Target, a SPOR domain-containing protein from a Bacteroidales bacterium: MKPIRIVTILLAASLLFSGCDFFRSILGKPTSKEIEAARIEQEAAEAARRDSIARAEEQARLAAEAAAHPVYSNYYVIMGCYKVPANAQRLKAKLEAKGYDVTELRFKNGYDVIAIRGSETFREAYKHWYTMLERGDEPYDMWIYQTSMALHE

Starting design, an 80-residue minibinder: QVIDSFEIFRLISRALLLFVREHKGSDKDGEAEYRVKDDDGNEYEVDMYYKNDDGHPTIYVRVERDDDDDYFWYWYFDLN

Modelled complex:
């Protein structure tokens, strides 16, 4: 079952964004004339459209800035996952003592997750995982997390 | 749809890594099927497919839950 109702809501917002000049021309121009209450309602509707457009433009600008300066890498090698924060901190300290750059992720299910080797592609992360597996230095519970899965906060 | 079970995703990711190791570099298609169970007893079917079309190797992963035909997830990777 597709969430068509959700798409309908987004489409309505898109129509405001896509067709604003045409509707503003029709709604805001020579036909507005009248009773004080109707004028106030039209001005409120125009203000709401303008605010919606401004928010969309600001959201687009912020998204562009975030895309240029991402907070997290696309992929990570996960070295351990813990419900008890102290256990995650012990693993972090151990890895930092070995020279790793550790990233901590808080997952929505309450786990503290210790990640290393932030990578742009799955291929890069896989190579890191494979190299560590072949070394056999530490028997970590290793796997690869893709941040687009949005399991973290 | 996104898998919201941490344990299922972790298990699938580990199986995926082993599947990649087994098939990377092959010219032949490959596939595997896994069944996994979460802590609540829900069972999932996980299908993995390896293809290497003219030096462009990819992995496709499909996850479905047995008792919910609308719960499914696709995941794919370029291995180049």

The site on the target was largely aromatic. In the starting design, the binder's first helix ran from a patch formed by the target's Cys81, Phe107 and Tyr111, across Trp143 and past Asp141, to a helical surface bearing Phe122, Tyr126, Trp129 and Tyr130. The binder's fourth strand and tail met the target's Tyr75, Phe122, Arg123 and Gln146.

All structures and effects on binding were computed, and are presumably reasonable estimates rather than measurements. Each mutant was made from and compared with the reference, the best design up to that point, and substitutions were carried forward only where stated.

The F77W mutant underperformed the starting design in silico. The binder's Phe77, on the fourth strand, had rested against the target's Tyr75 and Phe122. With tryptophan there, the complex could not be modelled reliably, so the larger indole may have been hard to accommodate, although no contacts were available to confirm this.

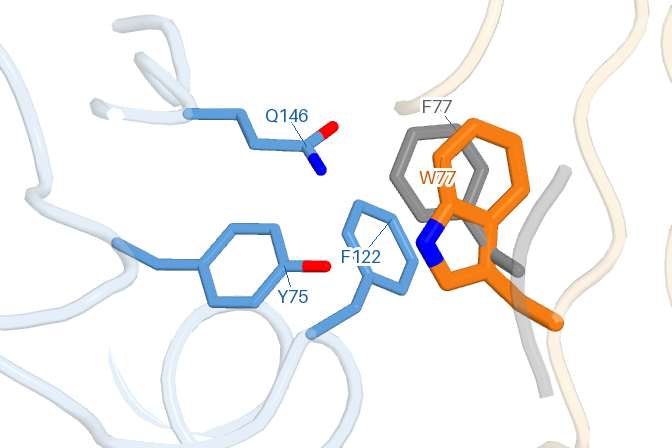
F77W near the target's Tyr75, Phe122 and Gln146, with the old side chain in gray, the new one in orange and target residues in blue. Throughout, dashed lines are the polar contacts of just the one model drawn; the discussion ignores those that don't recur across predictions.

F9N, in the first helix, was predicted to be neutral. Phe9 had touched the target's Trp143, Tyr145, Met149 and Leu151. Asparagine reached only Met149 and Leu151, while the binder's Trp75 gained contact with Met149. The aromatic contacts of this position therefore appeared dispensable.

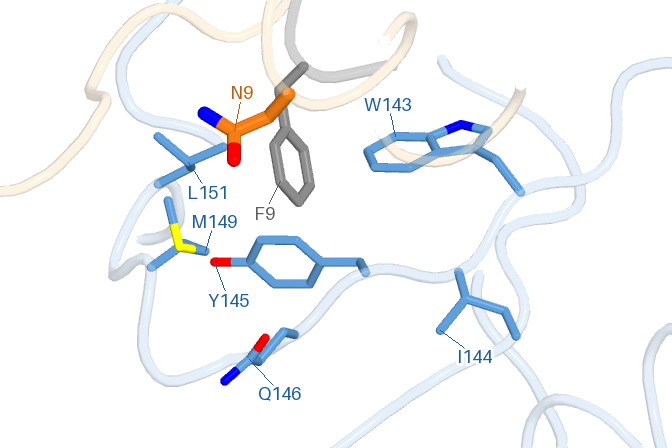
F9N beside the target's Trp143, Tyr145, Met149 and Leu151.

Together, V2L and D70F were predicted to be deleterious. Val2, in the N-terminal loop, had leaned on the target's Met149, whereas leucine found no stable partner. Loop position 70 stayed clear of the target with either side chain. The binder's Trp75 gained Met149 and its Leu79 backbone gained a hydrogen bond to the target's Arg123, so the contacts did not readily explain the decline.

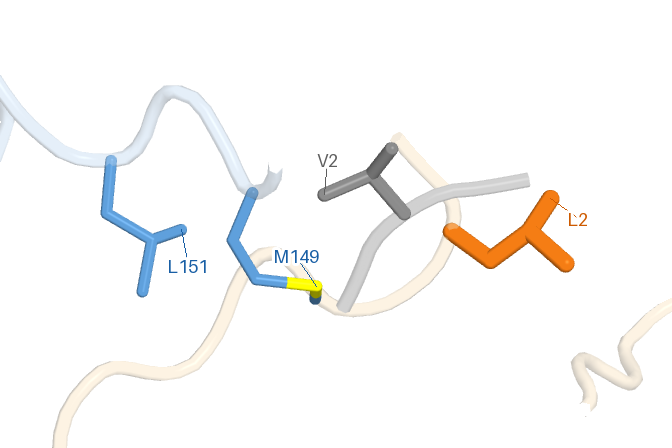
V2L near the target's Met149 and Leu151.

The mutant carrying E7A and D78S underperformed in silico. Helical Glu7 had only grazed the target's Tyr111, a contact alanine lacked, and strand position 78 remained at the fringe of the target's Arg123. Elsewhere, the binder's Phe6 lost Tyr111, and its Arg14 traded a salt bridge to Asp141 for packing against Tyr140. The cost may thus have been indirect.

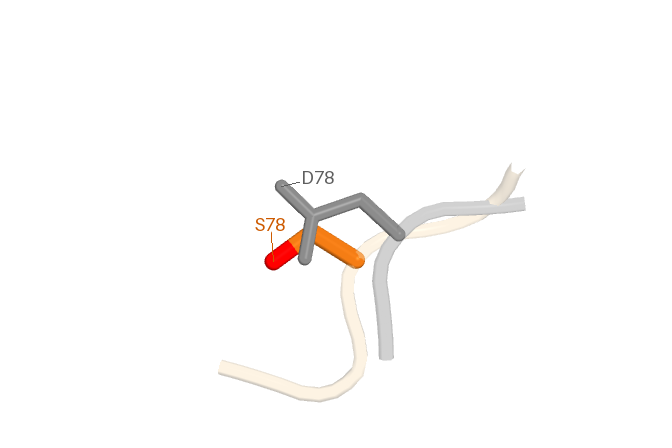
D78S, with no target residue close enough to be drawn.

V2T made no appreciable difference in silico. Threonine, a polar residue shaped much like valine, gave up the contact with the target's Met149, suggesting that this contact contributed little.

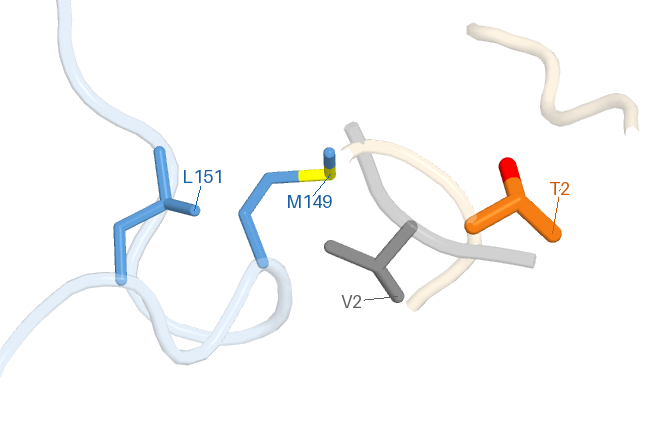
V2T near the target's Met149 and Leu151.

A deleterious effect was predicted for L79I. Leu79, in the binder's tail, had packed against the target's Phe122, but isoleucine did not hold that contact, and the binder's Arg21 also lost the target's Tyr130. Branching closer to the backbone probably left the isomer less able to reach the ring.

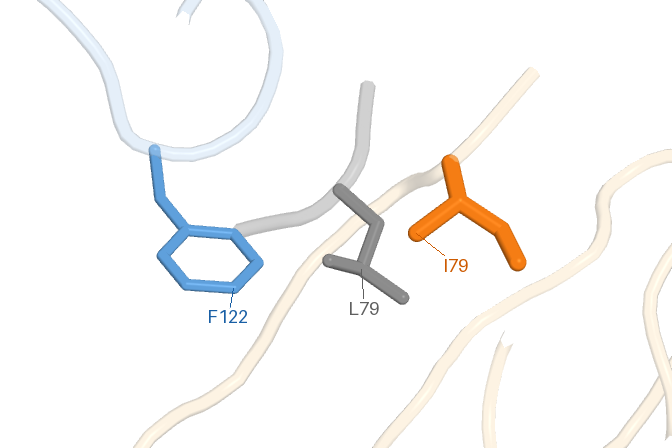
L79I beside the target's Phe122.

Combining R14Q with F77L gave a mutant that outperformed the reference by a wide margin in silico. In the helix, Gln14 replaced the arginine's salt bridge to the target's Asp141 with a hydrogen bond and also lay against Trp143. On the strand, Leu77 kept the target's Phe122 but not Tyr75. The binder's Phe6 additionally reached Val113, and its Trp75 reached Met149. A neutral amide and a smaller hydrophobic side chain may have let the surfaces settle together, but neither substitution was tested alone. Both were carried forward in the new reference.

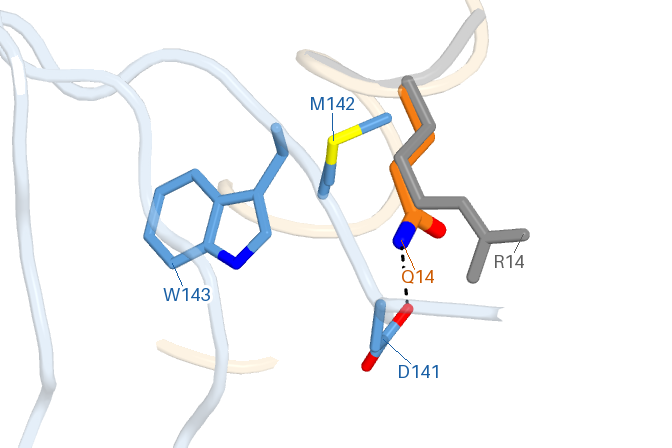
R14Q beside the target's Asp141, Met142 and Trp143.

F6W was predicted to be beneficial. Phe6, early in the helix, had contacted the target's Cys81, Phe107, Asn109, Tyr111, Val113 and Trp143. Tryptophan kept Cys81, Phe107 and Tyr111 and extended to Leu151, while the binder's Leu77 gained the target's Tyr75. The indole did not touch more residues, so any advantage presumably lay in how it fitted this mostly hydrophobic patch. The mutant became the reference.

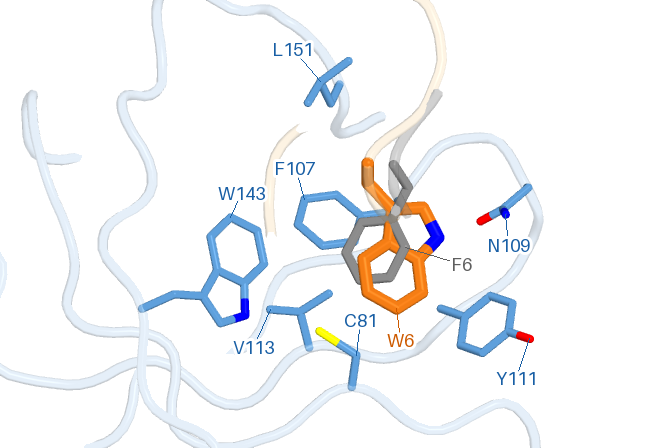
F6W among the target's Cys81, Phe107, Asn109, Tyr111, Val113, Trp143 and Leu151.

The pair I3T and R10Y underperformed severely in silico. Loop residue Ile3 had brushed the target's Met149 and Leu151, and threonine brushed only the latter. Helical Arg10 had formed a salt bridge with the target's Asp141 while lying on Trp143; tyrosine touched both but could not pair charges. The binder also lost the Gln14 hydrogen bond to Asp141 and the contacts of Trp6 with Leu151 and Leu77 with Tyr75. Disruption around Asp141 was a plausible cause, though either substitution could have contributed.

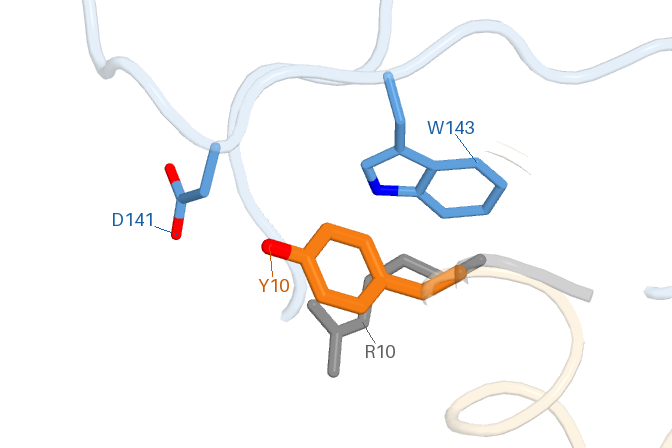
R10Y beside the target's Asp141 and Trp143.

L16F with L77A was predicted to be strongly deleterious. Both positions, one helical and one on the strand, still touched the target's Phe122, but Ala77 fell short of the target's Tyr75, and the binder's Trp75 lost Met149. Crowding by phenylalanine, a gap left by alanine, or both could have spoiled the packing around Phe122.

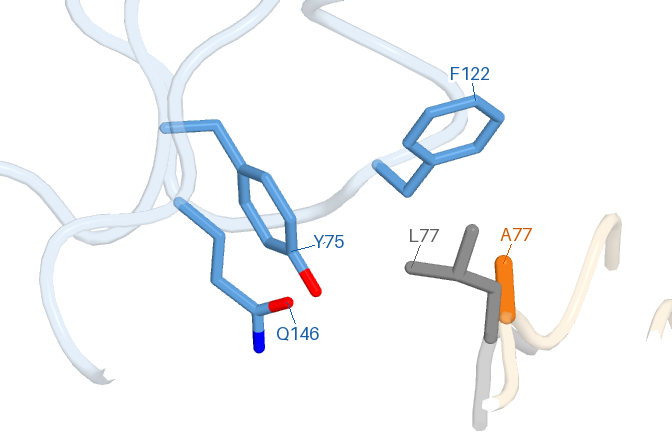
L77A near the target's Tyr75, Phe122 and Gln146.

S13R fell far below the reference in silico. Ser13, midway along the helix, had sat against the target's Trp143 and hydrogen-bonded to the backbone of Ile144. The arginine mutant yielded no dependable binding arrangement. A serine that reaches the target's backbone implies a close approach, which probably left no room for a long, charged side chain.

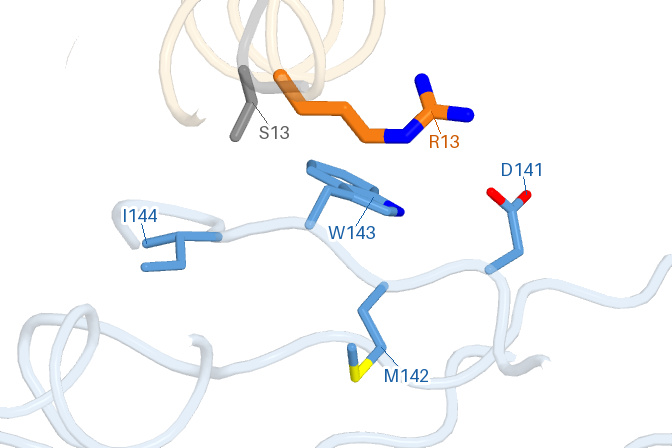
S13R, laid onto the earlier design's pose, with the target's Asp141, Met142, Trp143 and Ile144.

For W6P, the prediction was strongly deleterious. Proline touched the target's Phe107, Asn109 and Tyr111 but lacked the tryptophan's contacts with Cys81 and Leu151. Farther along, the binder's Leu16 lost Phe122 and its Lys24 lost Tyr126, although its Arg10 and Trp75 gained packing on Asp141 and Gln146, respectively. Proline is short and lacks a backbone amide hydrogen, so it may have both underfilled the patch and disturbed the helix.

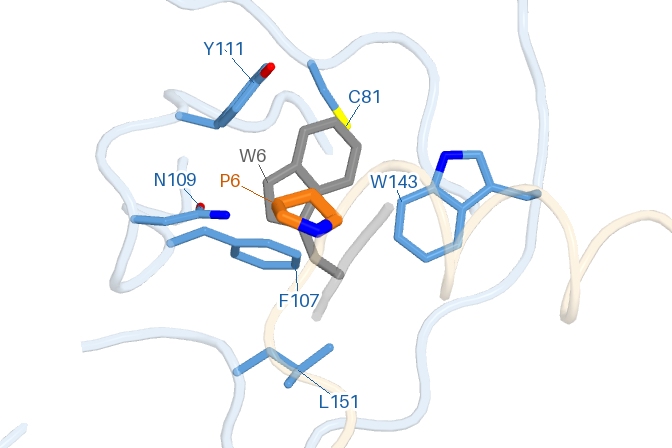
W6P among the target's Cys81, Phe107, Asn109, Tyr111, Trp143 and Leu151.

I3L underperformed in silico. Leucine skimmed the target's Leu151 but, unlike isoleucine, not Met149. The binder shifted on the target, and its Trp6 exchanged Leu151 for Asn109. This loop residue may have helped to position the helix despite its marginal contacts.

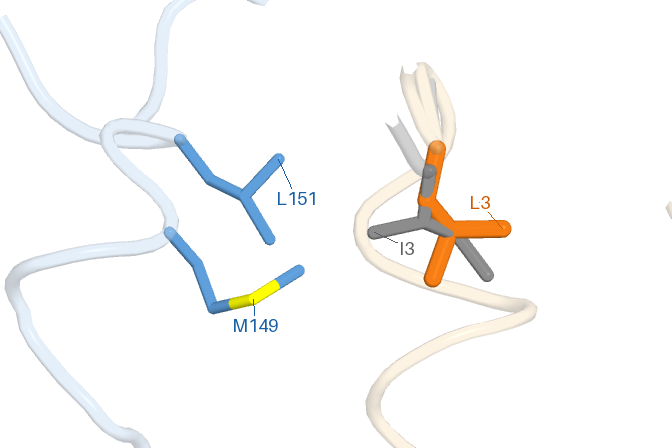
I3L near the target's Met149 and Leu151.

F9I and L77Y were jointly predicted to be neutral. Like asparagine earlier, Ile9 kept the target's Met149 and Leu151 without Trp143 or Tyr145. Tyr77 retained the target's Phe122 but not Tyr75. The binder moved, losing the contacts of its Trp6 with Leu151 and Trp73 with Met149, as well as the Trp75 hydrogen bond to Gln146. Why these losses cost so little was unclear, but an aromatic ring at position 77 was tolerated in this combination.

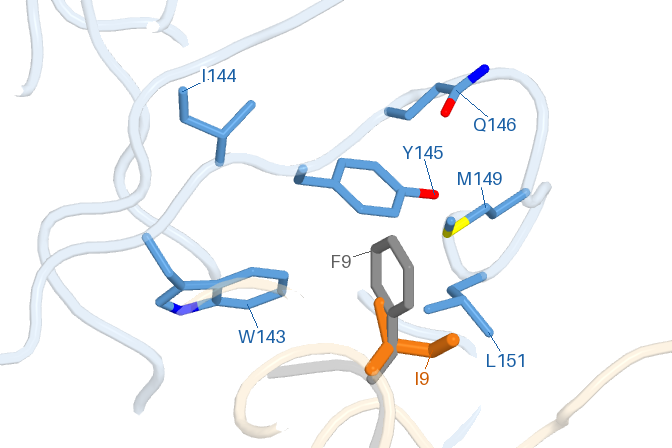
F9I beside the target's Trp143, Tyr145, Met149 and Leu151.

K24E outperformed the reference in silico. Lys24, in the loop after the helix, had rested on the target's Tyr126. Glutamate preserved that contact and formed a salt bridge with the target's Arg123, so replacing a like charge with an opposite one was the likely source of the gain. Meanwhile, the binder's Gln14 moved its hydrogen bond to the backbone of Asp141 and packed on Trp143, its Arg10 lost the Asp141 salt bridge, and its Leu77 lost Tyr75. This mutant became the reference.

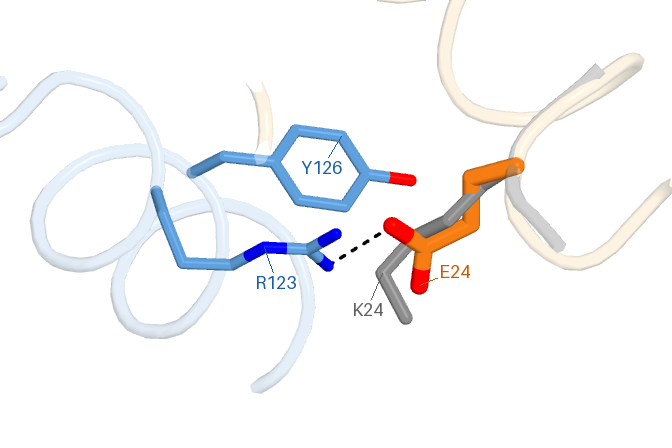
K24E beside the target's Arg123 and Tyr126.

The combination of F9Y and L17I was predicted to be highly deleterious. Both helical positions kept their target partners: Trp143, Tyr145, Met149 and Leu151 for Tyr9, and Tyr126, Trp129, Trp143 and Ile144 for Ile17. The binder's Trp75 lost its hydrogen bond to Gln146, its Arg10 regained the Asp141 salt bridge, and its Gln14 switched from the backbone of Asp141 to that residue's side chain and the Met142 backbone. These changes did not explain so large a drop; an ill-placed hydroxyl or altered branching in a snug pocket were both possibilities.

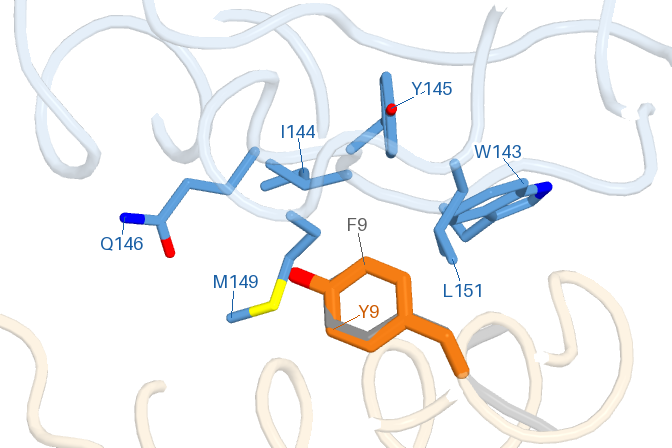
F9Y beside the target's Trp143, Tyr145, Met149 and Leu151.

W6M performed on a par with the reference in silico. Trp6 had by then also gained contact with the target's Trp143 and a hydrogen bond to Asn109. Methionine packed against Cys81, Phe107, Asn109 and Tyr111 without that bond, Trp143 or Leu151, and the binder's Trp75 lost Met149. A long, flexible hydrophobic chain apparently suited the patch about as well as the indole.

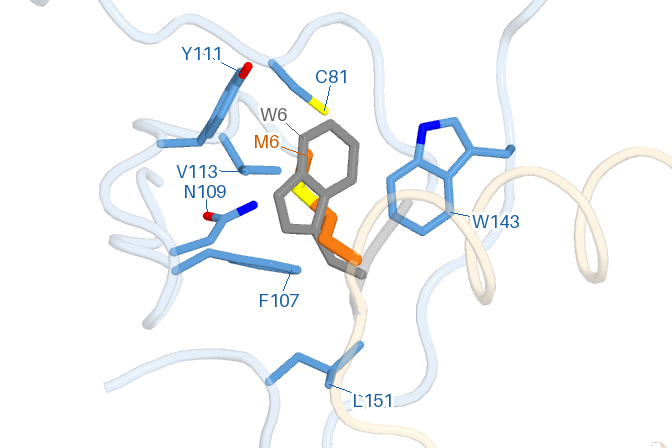
W6M among the target's Cys81, Phe107, Asn109, Tyr111, Trp143 and Leu151.

D4K underperformed markedly in silico. Loop residue Asp4 had made only glancing contact with the target's Leu151; lysine made no lasting contact, and the binder shifted. The contacts offered little explanation, although aspartate often stabilizes the start of a helix, where a positive charge tends to be unfavorable.

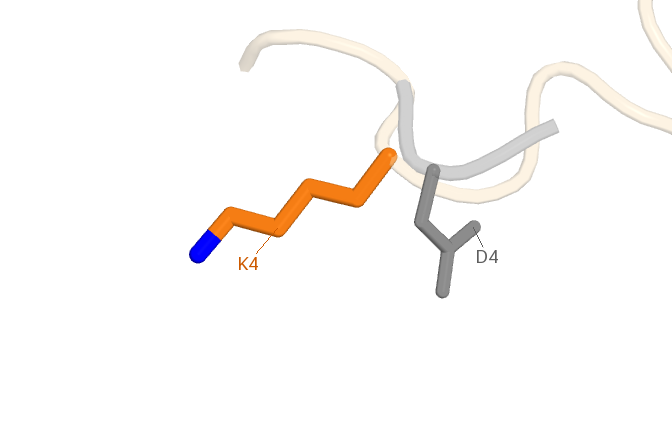
D4K, with the old binder laid onto the new pose and no target residue close enough to be drawn.

The best design overall carried F6W, R14Q, K24E and F77L. It far outperformed the starting design in silico, and its interface was predicted with confidence.

Final design: QVIDSWEIFRLISQALLLFVREHEGSDKDGEAEYRVKDDDGNEYEVDMYYKNDDGHPTIYVRVERDDDDDYFWYWYLDLN

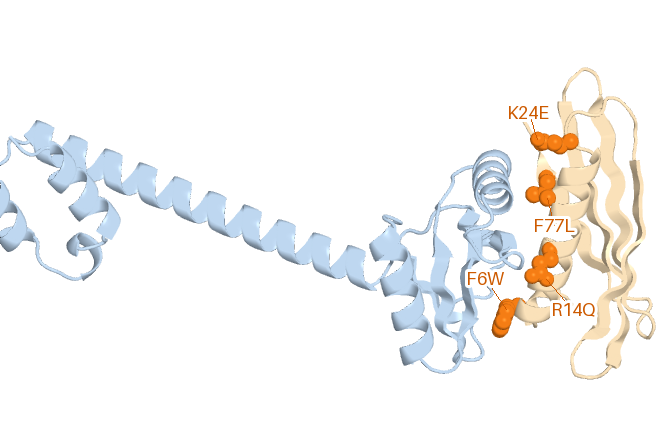
The whole final complex, with the target in pale blue, the binder in pale orange and side chains that differ from the start as orange spheres.

Overall, the predictions favored a helix laid closely across the target's Trp143. Binder position 6 was best served by tryptophan or methionine against Cys81, Phe107 and Tyr111, and position 13 by the small serine bonded to the Ile144 backbone. Leu17 occupied the pocket of the target's Tyr126, Trp129, Trp143 and Ile144, while the binder's Leu16, Val20, Leu77 and Leu79 surrounded Phe122. At the polar edges, the predictions favored glutamate at position 24 opposite the target's Arg123 and, in combination with Leu77, glutamine at position 14 beside Asp141. A salt bridge to Asp141 appeared unnecessary, and positions 2 and 9 tolerated threonine and asparagine, respectively.

The predictions disfavored proline at binder position 6, arginine at 13, tryptophan at 77 and isoleucine at 79, as well as leucine at 3 and lysine at 4, even though these last positions hardly met the target. The pairs I3T with R10Y, L16F with L77A, and F9Y with L17I were strongly disfavored, and V2L with D70F and E7A with D78S less so, without the cost being assignable to either member.